# A helical minibinder against a Gemella pentapeptide repeat protein

A binder at this site has to cover greasy side chains without stranding the polar groups among them. The target, a pentapeptide repeat-containing protein from an unclassified Gemella, presents loops and helical turns in which leucine, isoleucine and aromatic rings lie close to charged residues. The starting binder, 94 residues long, meets this mixed surface with three helices.

Target sequence: MSQTELNEMIEKHRLWLNNEVGGVRLNLSGAYLSDADLRYANLSDANLSDANLRYANLRNADLNYANLRYVKAIAFIEYMAKDYDEKH

Starting binder: SKEIEKELEEINELIDKLIKKSKDVPGKLALASIQTQTHELVKSDLPKKEKEKIFKEFEEAMKKIVDKLFDEETKKKIDKIFKKARKLIKKLPN

Predicted starting complex, target first:
């Protein structure tokens, strides 16, 4: 999936969260999102089960109530651990 | 087996509850990675000894991250989950 397509789905999700016309709940189950730019994305209540989030940028994203079962995020977690240590 | 699948789901449900309570992305993804690693090892066709080694190395790495991300109460719950996952992996067929 392209970043442009992802951005369009996120915008429809924002509409859905606000009960606006054209809103569609974000379903990215099994999606290949490696290297995706998700900074500041409101992904609350999204379905991300089985998604590949390796190397995705999720800084300042909102993942509250998102379905995160079986996401592939190990590379992201290792990166965050190194970043955390360098700040202290 | 049906016992293995039931125990895996119990671990997943415990982690889902912690993910719901977690307030930040690093915490949620750390918890989800425990679900992913456990599920992948249970479903893989690797030898059981290799699964145990991989999980032990994963647990050691994750404890460093967990110590930084979570309070003592949550860390105790995560330690209990690690123990459940280790026991589950030891029950797997060779």
């Amino acid at each position: 999936m392209s970043q442009t397509e992802l951005n369009e789905m996120i915008e429809k999700h924002r509409l859905w969260l606000n009960n606006e016309v054209g809103g569609v709940r974000l379903n990215l189950s099994g999606a290949y999102l490696s290297d995706a730019d998700l900074r500041y994305a409101n992904l609350s209540d999204a379905n991300l089960s089985d998604a590949n989030l390796r190397y995705a940028n999720l800084r300042n994203a909102d993942l509250n109530y998102a379905n995160l079962r079986y996401v592939k995020a190990i590379a992201f977690i290792e990166y965050m651990a190194k970043d955390y240590d360098e700040k202290h | 087996s049906k016992e293995i699948e039931k125990e895996l789901e119990e671990i997943n449900e415990l982690i889902d509850k912690l993910i719901k309570k977690s307030k930040d992305v690093p915490g949620k993804l750390a918890l989800a990675s425990i679900q992913t690693q456990t599920h992948e090892l249970v479903k893989s066709d690797l030898p059981k000894k290799e699964k145990e080694k991989i999980f032990k190395e994963f647990e050691e790495a994750m404890k460093k991250i967990v110590d930084k991300l979570f309070d003592e109460e949550t860390k105790k719950k995560i330690d209990k989950i690690f123990k459940k996952a280790r026991k589950l992996i030891k029950k797997l067929p060779n």

All structures and effects described here come from computation, with none measured by experiment. Each step mutates the best design so far, the incumbent, and is judged against it.

## The target's loops and hydrophobic patch

The first step, K28M in binder helix 2, makes no appreciable predicted difference. Methionine lies against the target's Leu63 and Asn64 just as lysine does, which suggests that an unbranched chain serves here with or without a charge. The starting design remains the incumbent.

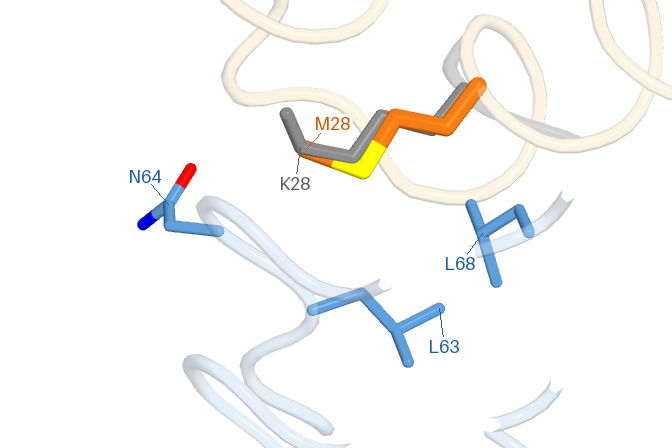
K28M beside target Leu63, Asn64 and Leu68, with the old side chain gray, the new one orange and target residues blue. Each close-up shows one of several predicted models, with close polar atoms joined by dashes; only those that persist from model to model count as bonds in the text.

Combining K20E, L29Y and M62R, one in each helix, brings a large predicted loss. In the incumbent, Lys20 rests on the target's Tyr65, Leu29 meets its Phe76 and Ile77, and Met62 has no regular partner. The variant cannot be placed reliably on the target. A bulky, hydroxyl-bearing ring may fit the hydrophobic patch poorly, but either charge change could also be responsible.

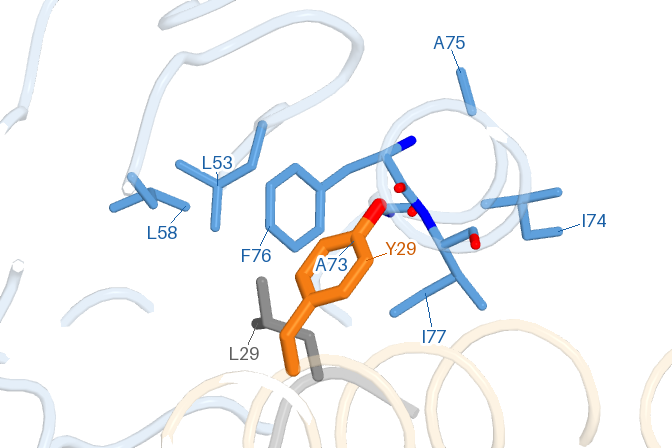
L29Y, laid onto the earlier design's pose, with target Leu53, Leu58 and Ala73 through Ile77.

D16Q, A30P and I65P together also produce a large predicted loss, again leaving the binding mode uncertain. Asp16 in helix 1 normally forms a salt bridge with the target's Arg69, Ala30 in helix 2 grazes its Ile77, and Ile65 in helix 3 covers Ile77 and Ala81. Proline lacks the amide hydrogen that a helix needs, so distortion of both helices is plausible, on top of the missing charge.

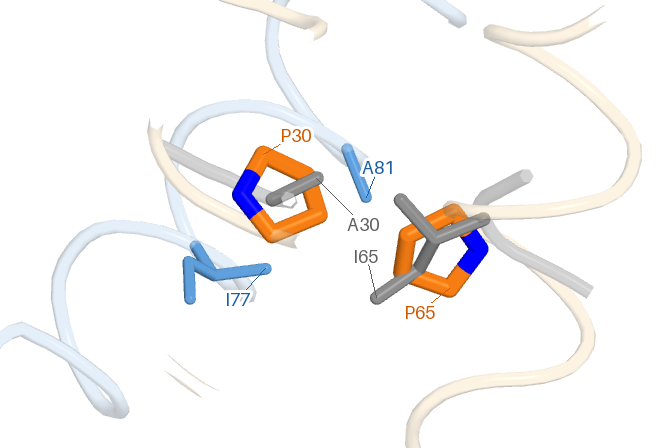
I65P and A30P near target Ile77 and Ala81.

## The helical face from Ile77 to Tyr84

The next step joins D16E, K28M and K68Y for a clear predicted gain. Glu16 preserves the salt bridge to the target's Arg69, and Met28 keeps Leu63 and Asn64 as neighbours. In helix 3, Tyr68 still leans on the target's Tyr84 but gives up lysine's salt bridge to Asp85 and a backbone hydrogen bond to Tyr84.

Elsewhere, binder Gln35 reaches Arg69 and Ile65 reaches Met80, while Val25 leaves Phe76 and Leu29 leaves Ile77. Since K28M alone is neutral, the longer acid or the new ring is the likelier source, though neither is isolated. All three mutations are carried forward.

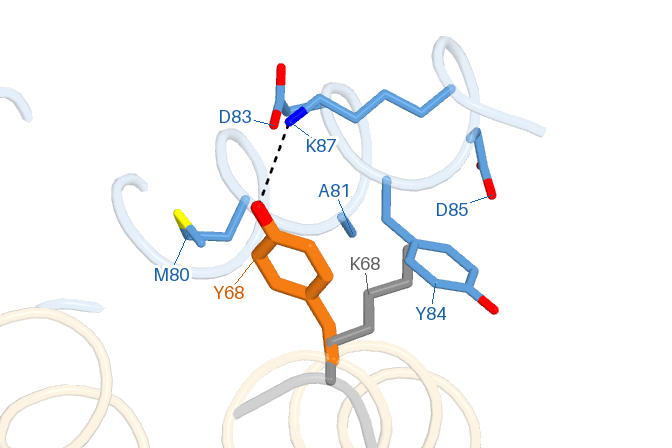
K68Y among target Met80, Ala81, Asp83, Tyr84, Asp85 and Lys87.

A large predicted gain follows from I65V alone, and this variant becomes the incumbent. Valine touches the same target residues as isoleucine, namely Ile77, Met80 and Ala81, with one carbon fewer. The differences appear around it: binder Ser33 now meets Ile77, Thr36 meets Lys72 and Phe58 meets Ile74, although Val25 parts from Leu58. The smaller side chain seems to let the neighbouring helical surface settle closer to the target.

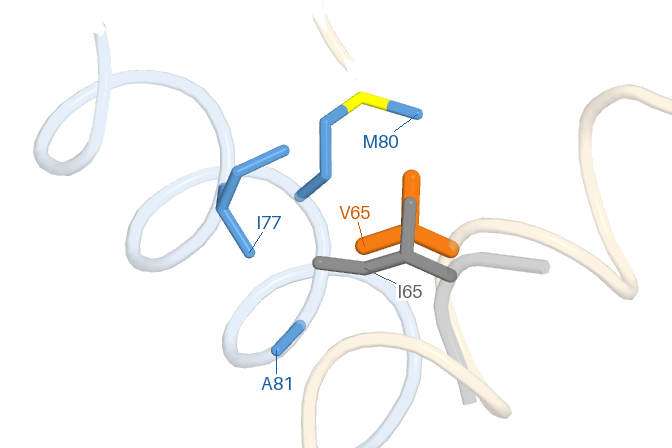
I65V against target Ile77, Met80 and Ala81.

## The backbone at Val71 and the polar rim near Asp83

With T36I, in helix 2, the predicted loss is large. Thr36 nestles against the target's Tyr70, Val71 and Lys72 and hydrogen-bonds to the backbone of Val71, whereas the isoleucine variant yields no trustworthy complex. Isoleucine keeps the branched shape but is bigger and has no hydroxyl. It probably crowds the loop and leaves a backbone polar group unsatisfied, so threonine stays.

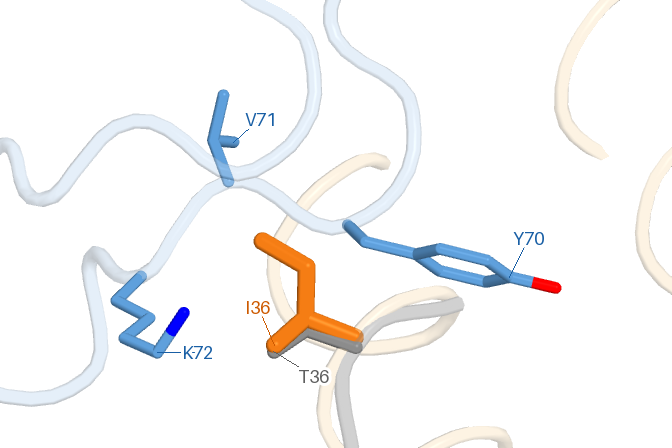
T36I, laid onto the earlier design's pose, beside target Tyr70, Val71 and Lys72.

A30L, D67N and Y68K amount to a clear predicted loss. Leu30 presses on the target's Ile77, which alanine only brushes, but in helix 3 Asn67 loses aspartate's contact and hydrogen bond with Tyr84. In this incumbent, Tyr68 lies across Met80, Asp83 and Tyr84 and hydrogen-bonds to Asp83; lysine keeps only Tyr84 and restores the Asp85 salt bridge.

Binder Pro26 picks up Met80 and Leu29 picks up Ala73, while the contacts that arrived with Val65 disappear. The rim appears to prefer the aspartate and tyrosine pair, although Leu30 could equally be wedging the surfaces apart.

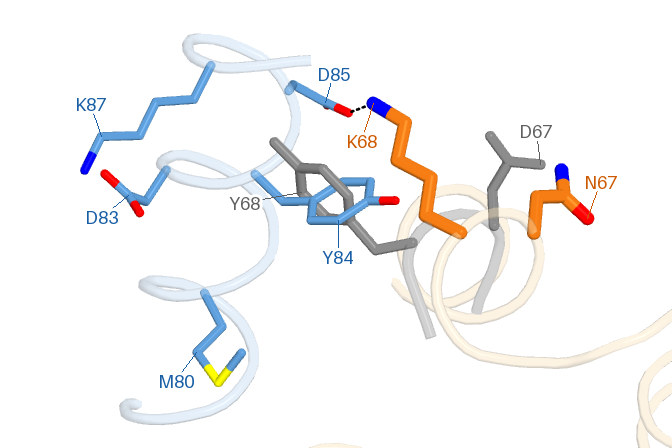
Y68K and D67N with target Met80, Asp83, Tyr84, Asp85 and Lys87.

## Ile74, Arg69 and the binder's outer surface

K20R, Q37R and E60K give a clear predicted gain and all enter the incumbent. Position 20 in helix 1 and position 60 in helix 3 have no persistent partner before or after. Arg37 in helix 2 reaches the target's Ile74, which glutamine does not, while Thr36 lets go of Lys72. Arginine's long aliphatic stem can cover a hydrophobic group while its tip stays in water. That is an attractive explanation, but the binder also becomes more positive, and the effects cannot be separated.

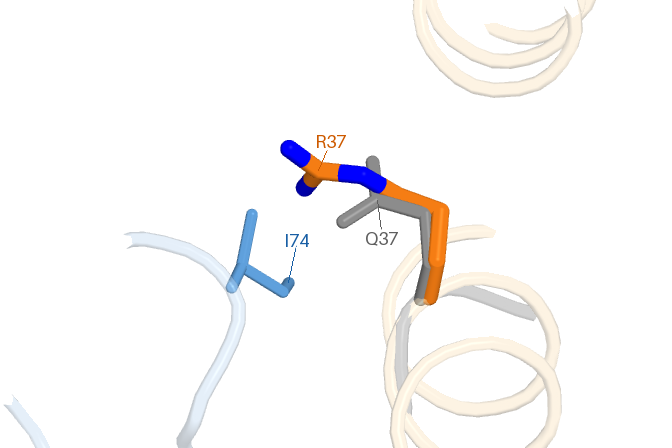
Q37R next to target Ile74.

For E16K, I19M and Y68S, the result is a large predicted loss, with no dependable placement of the binder. E16K puts a positive charge where glutamate pairs with the target's Arg69. Serine is too short to replace Tyr68, which by now covers Met80 and Tyr84 and hydrogen-bonds to Asp83 and Lys87. Either change could do the damage, and the role of Ile19, a helix 1 residue that just skims the target's Leu68, is unresolved.

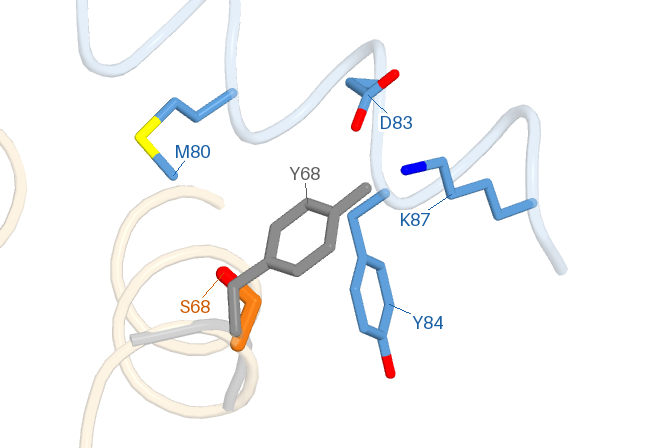
Y68S facing target Met80, Asp83, Tyr84 and Lys87.

K6E, early in helix 1, leaves the prediction essentially level and is not kept. Neither side chain engages the target, which probably explains why this charge reversal is tolerated.

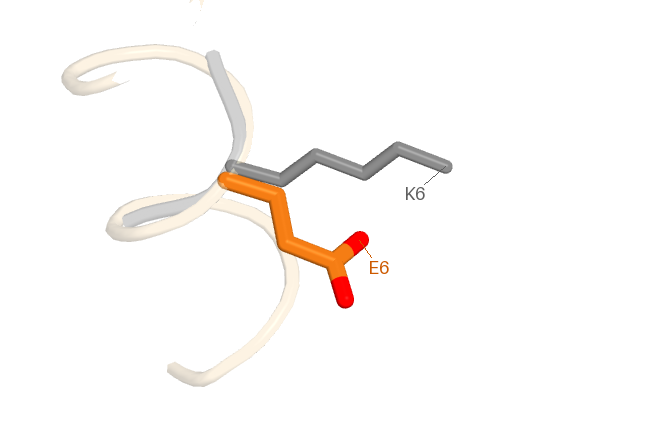
K6E, with no target residue close enough to draw.

## The hydrophobic centre and its flanks

A large predicted loss accompanies M28Q, R37V and V65I. Gln28 stays on the target's Leu63 and adds a hydrogen bond to Asn64, while Val37 scarcely reaches Ile74. Ile65 has the same partners as valine, yet binder Asp67 detaches from Tyr84 and Tyr68 loses its hydrogen bond to Asp83. This fits the isolated preference for valine seen earlier, as though the extra carbon props helix 3 away from the rim, but the other mutations may contribute.

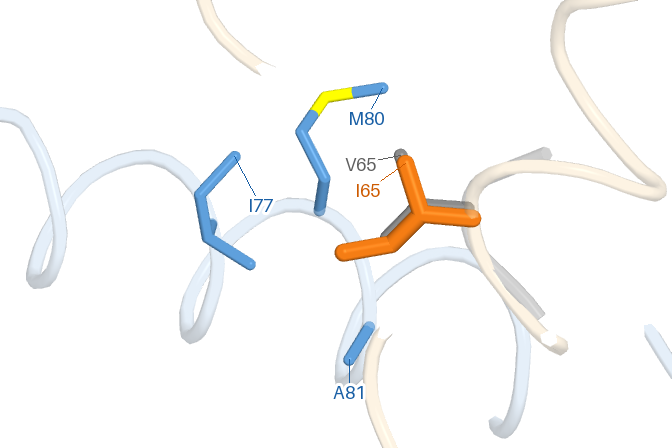
V65I against target Ile77, Met80 and Ala81.

L8M, E16F and E40D likewise come out as a large predicted loss. In helix 1, Met8 is as marginal to the target's Tyr70 as leucine is, and Phe16 finds nothing to replace the Arg69 salt bridge. Binder Asn12 also slips off Arg69. In helix 2, Asp40 loses glutamate's faint touch on Ile74, while Gln35 gains a hydrogen bond to the Tyr70 backbone. The missing acid is the leading suspect, since every variant without one at position 16 fares badly, though always alongside other mutations.

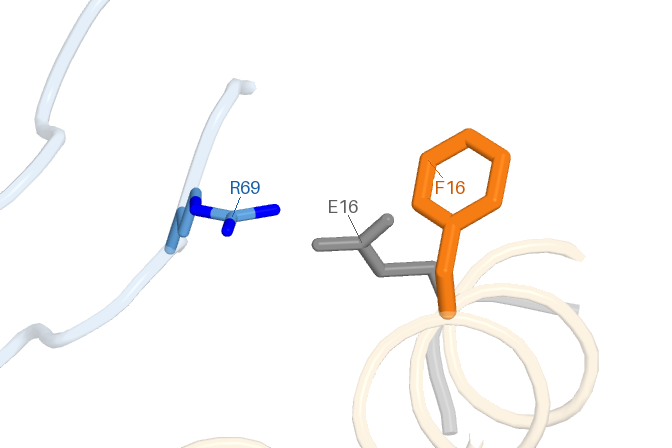
E16F near target Arg69.

## Positions bordering the interface

G27S has a negligible predicted effect and is set aside. Although it adjoins Met28 in helix 2, position 27 makes no lasting target contact as glycine or serine, so the hydroxyl presumably has little to offer.

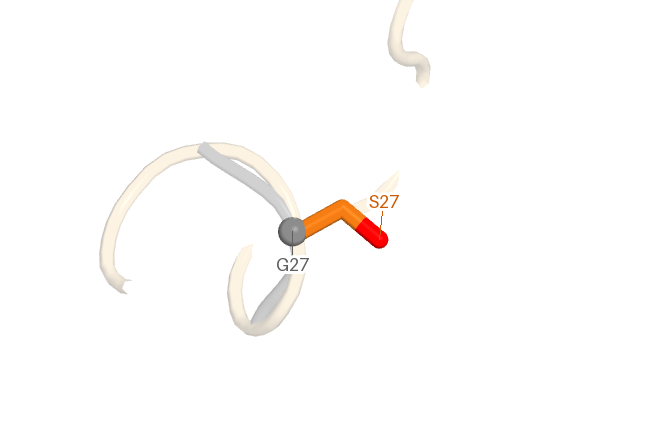
G27S, with no target residue within drawing range.

The prediction is similarly unmoved by K43T, farther along helix 2. Both lysine and threonine stand clear of the target, and the incumbent is unchanged.

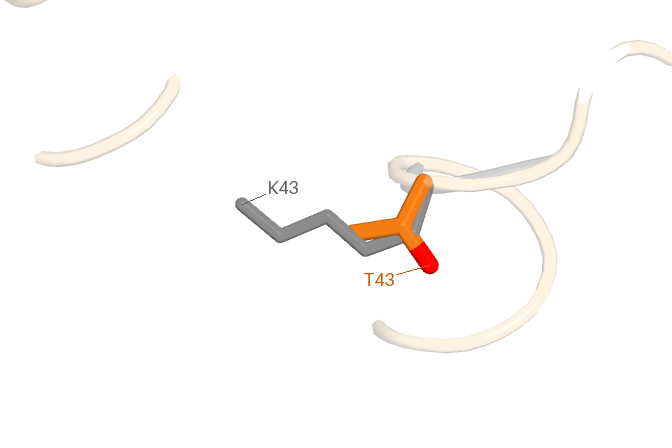
K43T, too far from the target for any of its residues to be drawn.

Taking K43T together with D45G and D71P again gives neither a predicted gain nor a loss. Positions 45 and 71 lie in binder loops, and none of the three contacts the target in either form. Loops often accommodate glycine and proline more readily than helices do, which may explain the tolerance. These mutations are not retained.

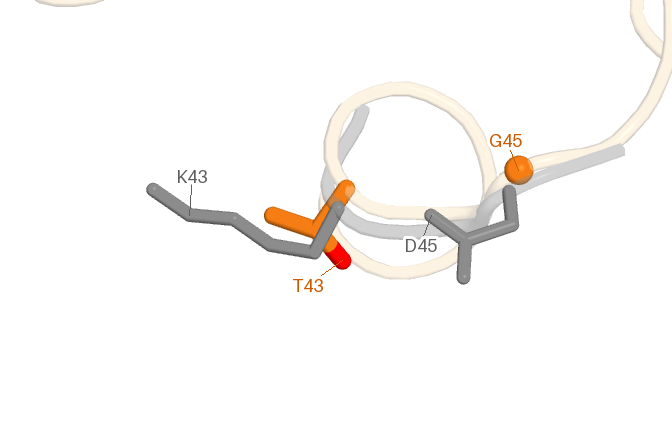
K43T and D45G, with no target residue near enough to show.

## Packing around Ile77

M28V, S33V and M62W register a large predicted loss. In helix 2, Val28 trades methionine's contacts with the target's Leu63 and Asn64 for glancing ones with Leu63 and Leu68. Val33 extends serine's contact with Ile77 to Ala73 and Ile74. In helix 3, Trp62 meets Ile77 as methionine now does, and Asp67 loses its hydrogen bond to Tyr84. Extra bulk around Ile77 may disturb the fit, or valine may be too short at position 28.

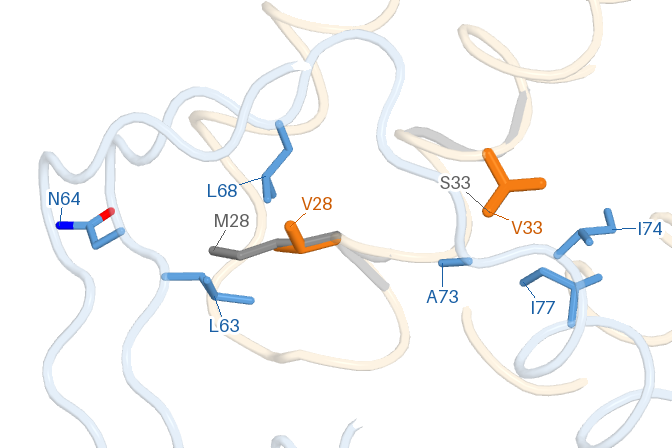
S33V and M28V with target Leu63, Asn64, Leu68, Ala73, Ile74 and Ile77.

V65A by itself incurs a large predicted loss. Alanine keeps the target's Met80 but falls short of Ile77 and Ala81. Once again binder Asp67 comes away from Tyr84, and Tyr68 loses its bond to Asp83. Taken with the isoleucine result, this suggests a narrow size window at position 65, in which filling the space properly also aligns the polar rim.

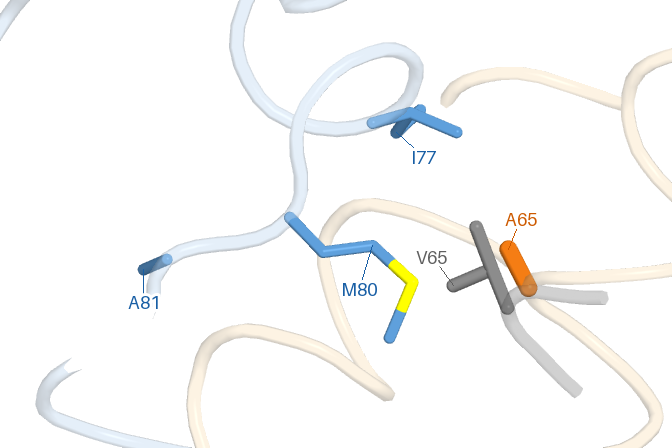
V65A beside target Ile77, Met80 and Ala81.

## What this surface asks of a binder

The best design is the incumbent from the eighth step, carrying D16E, K20R, K28M, Q37R, E60K, I65V and K68Y. It shows a large predicted gain over the start, and its interface is modelled with confidence.

Final binder: SKEIEKELEEINELIEKLIRKSKDVPGMLALASIQTRTHELVKSDLPKKEKEKIFKEFEKAMKKVVDYLFDEETKKKIDKIFKKARKLIKKLPN

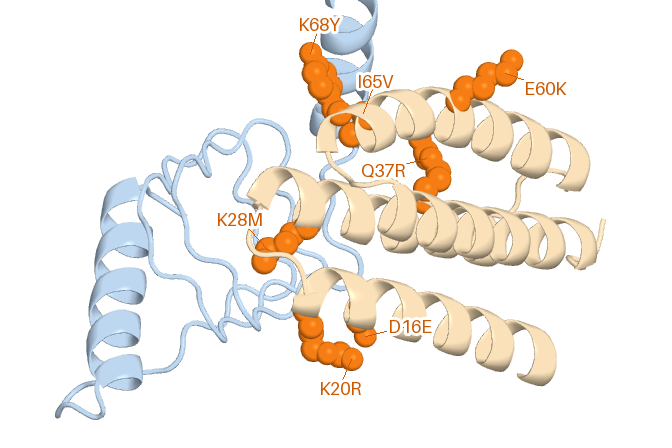
The final complex, with the target pale blue, the binder pale orange and side chains that differ from the start as orange spheres.

The predictions most directly favor two binder residues: valine at 65, sized to fit the target's Ile77, Met80 and Ala81, and threonine at 36, whose hydroxyl can satisfy the Val71 backbone. Combined mutations lend less direct support to an acid at 16 facing Arg69, a long side chain at 37 over Ile74, and Asp67 with Tyr68 engaging Tyr84, Asp83 and Lys87. Position 28 accepts unbranched lysine or methionine against Leu63.

Other binder contacts complete the modelled interface, though none is tested alone. Glu9, Asn12, Gln35 and His39 surround the target's Arg69 and Tyr70, Pro26 and Leu29 cover Phe76, Ser33 and Met62 flank Ile77, and Lys64 pairs with Asp85.

The predictions argue against isoleucine or alanine at 65 and isoleucine at 36. More tentatively, they discourage losing the acid at 16, putting proline inside the contacting helices, and adding bulk around the target's Phe76 and Ile77. They favor a closely sized hydrophobic centre that leaves the surrounding polar groups within reach of their partners.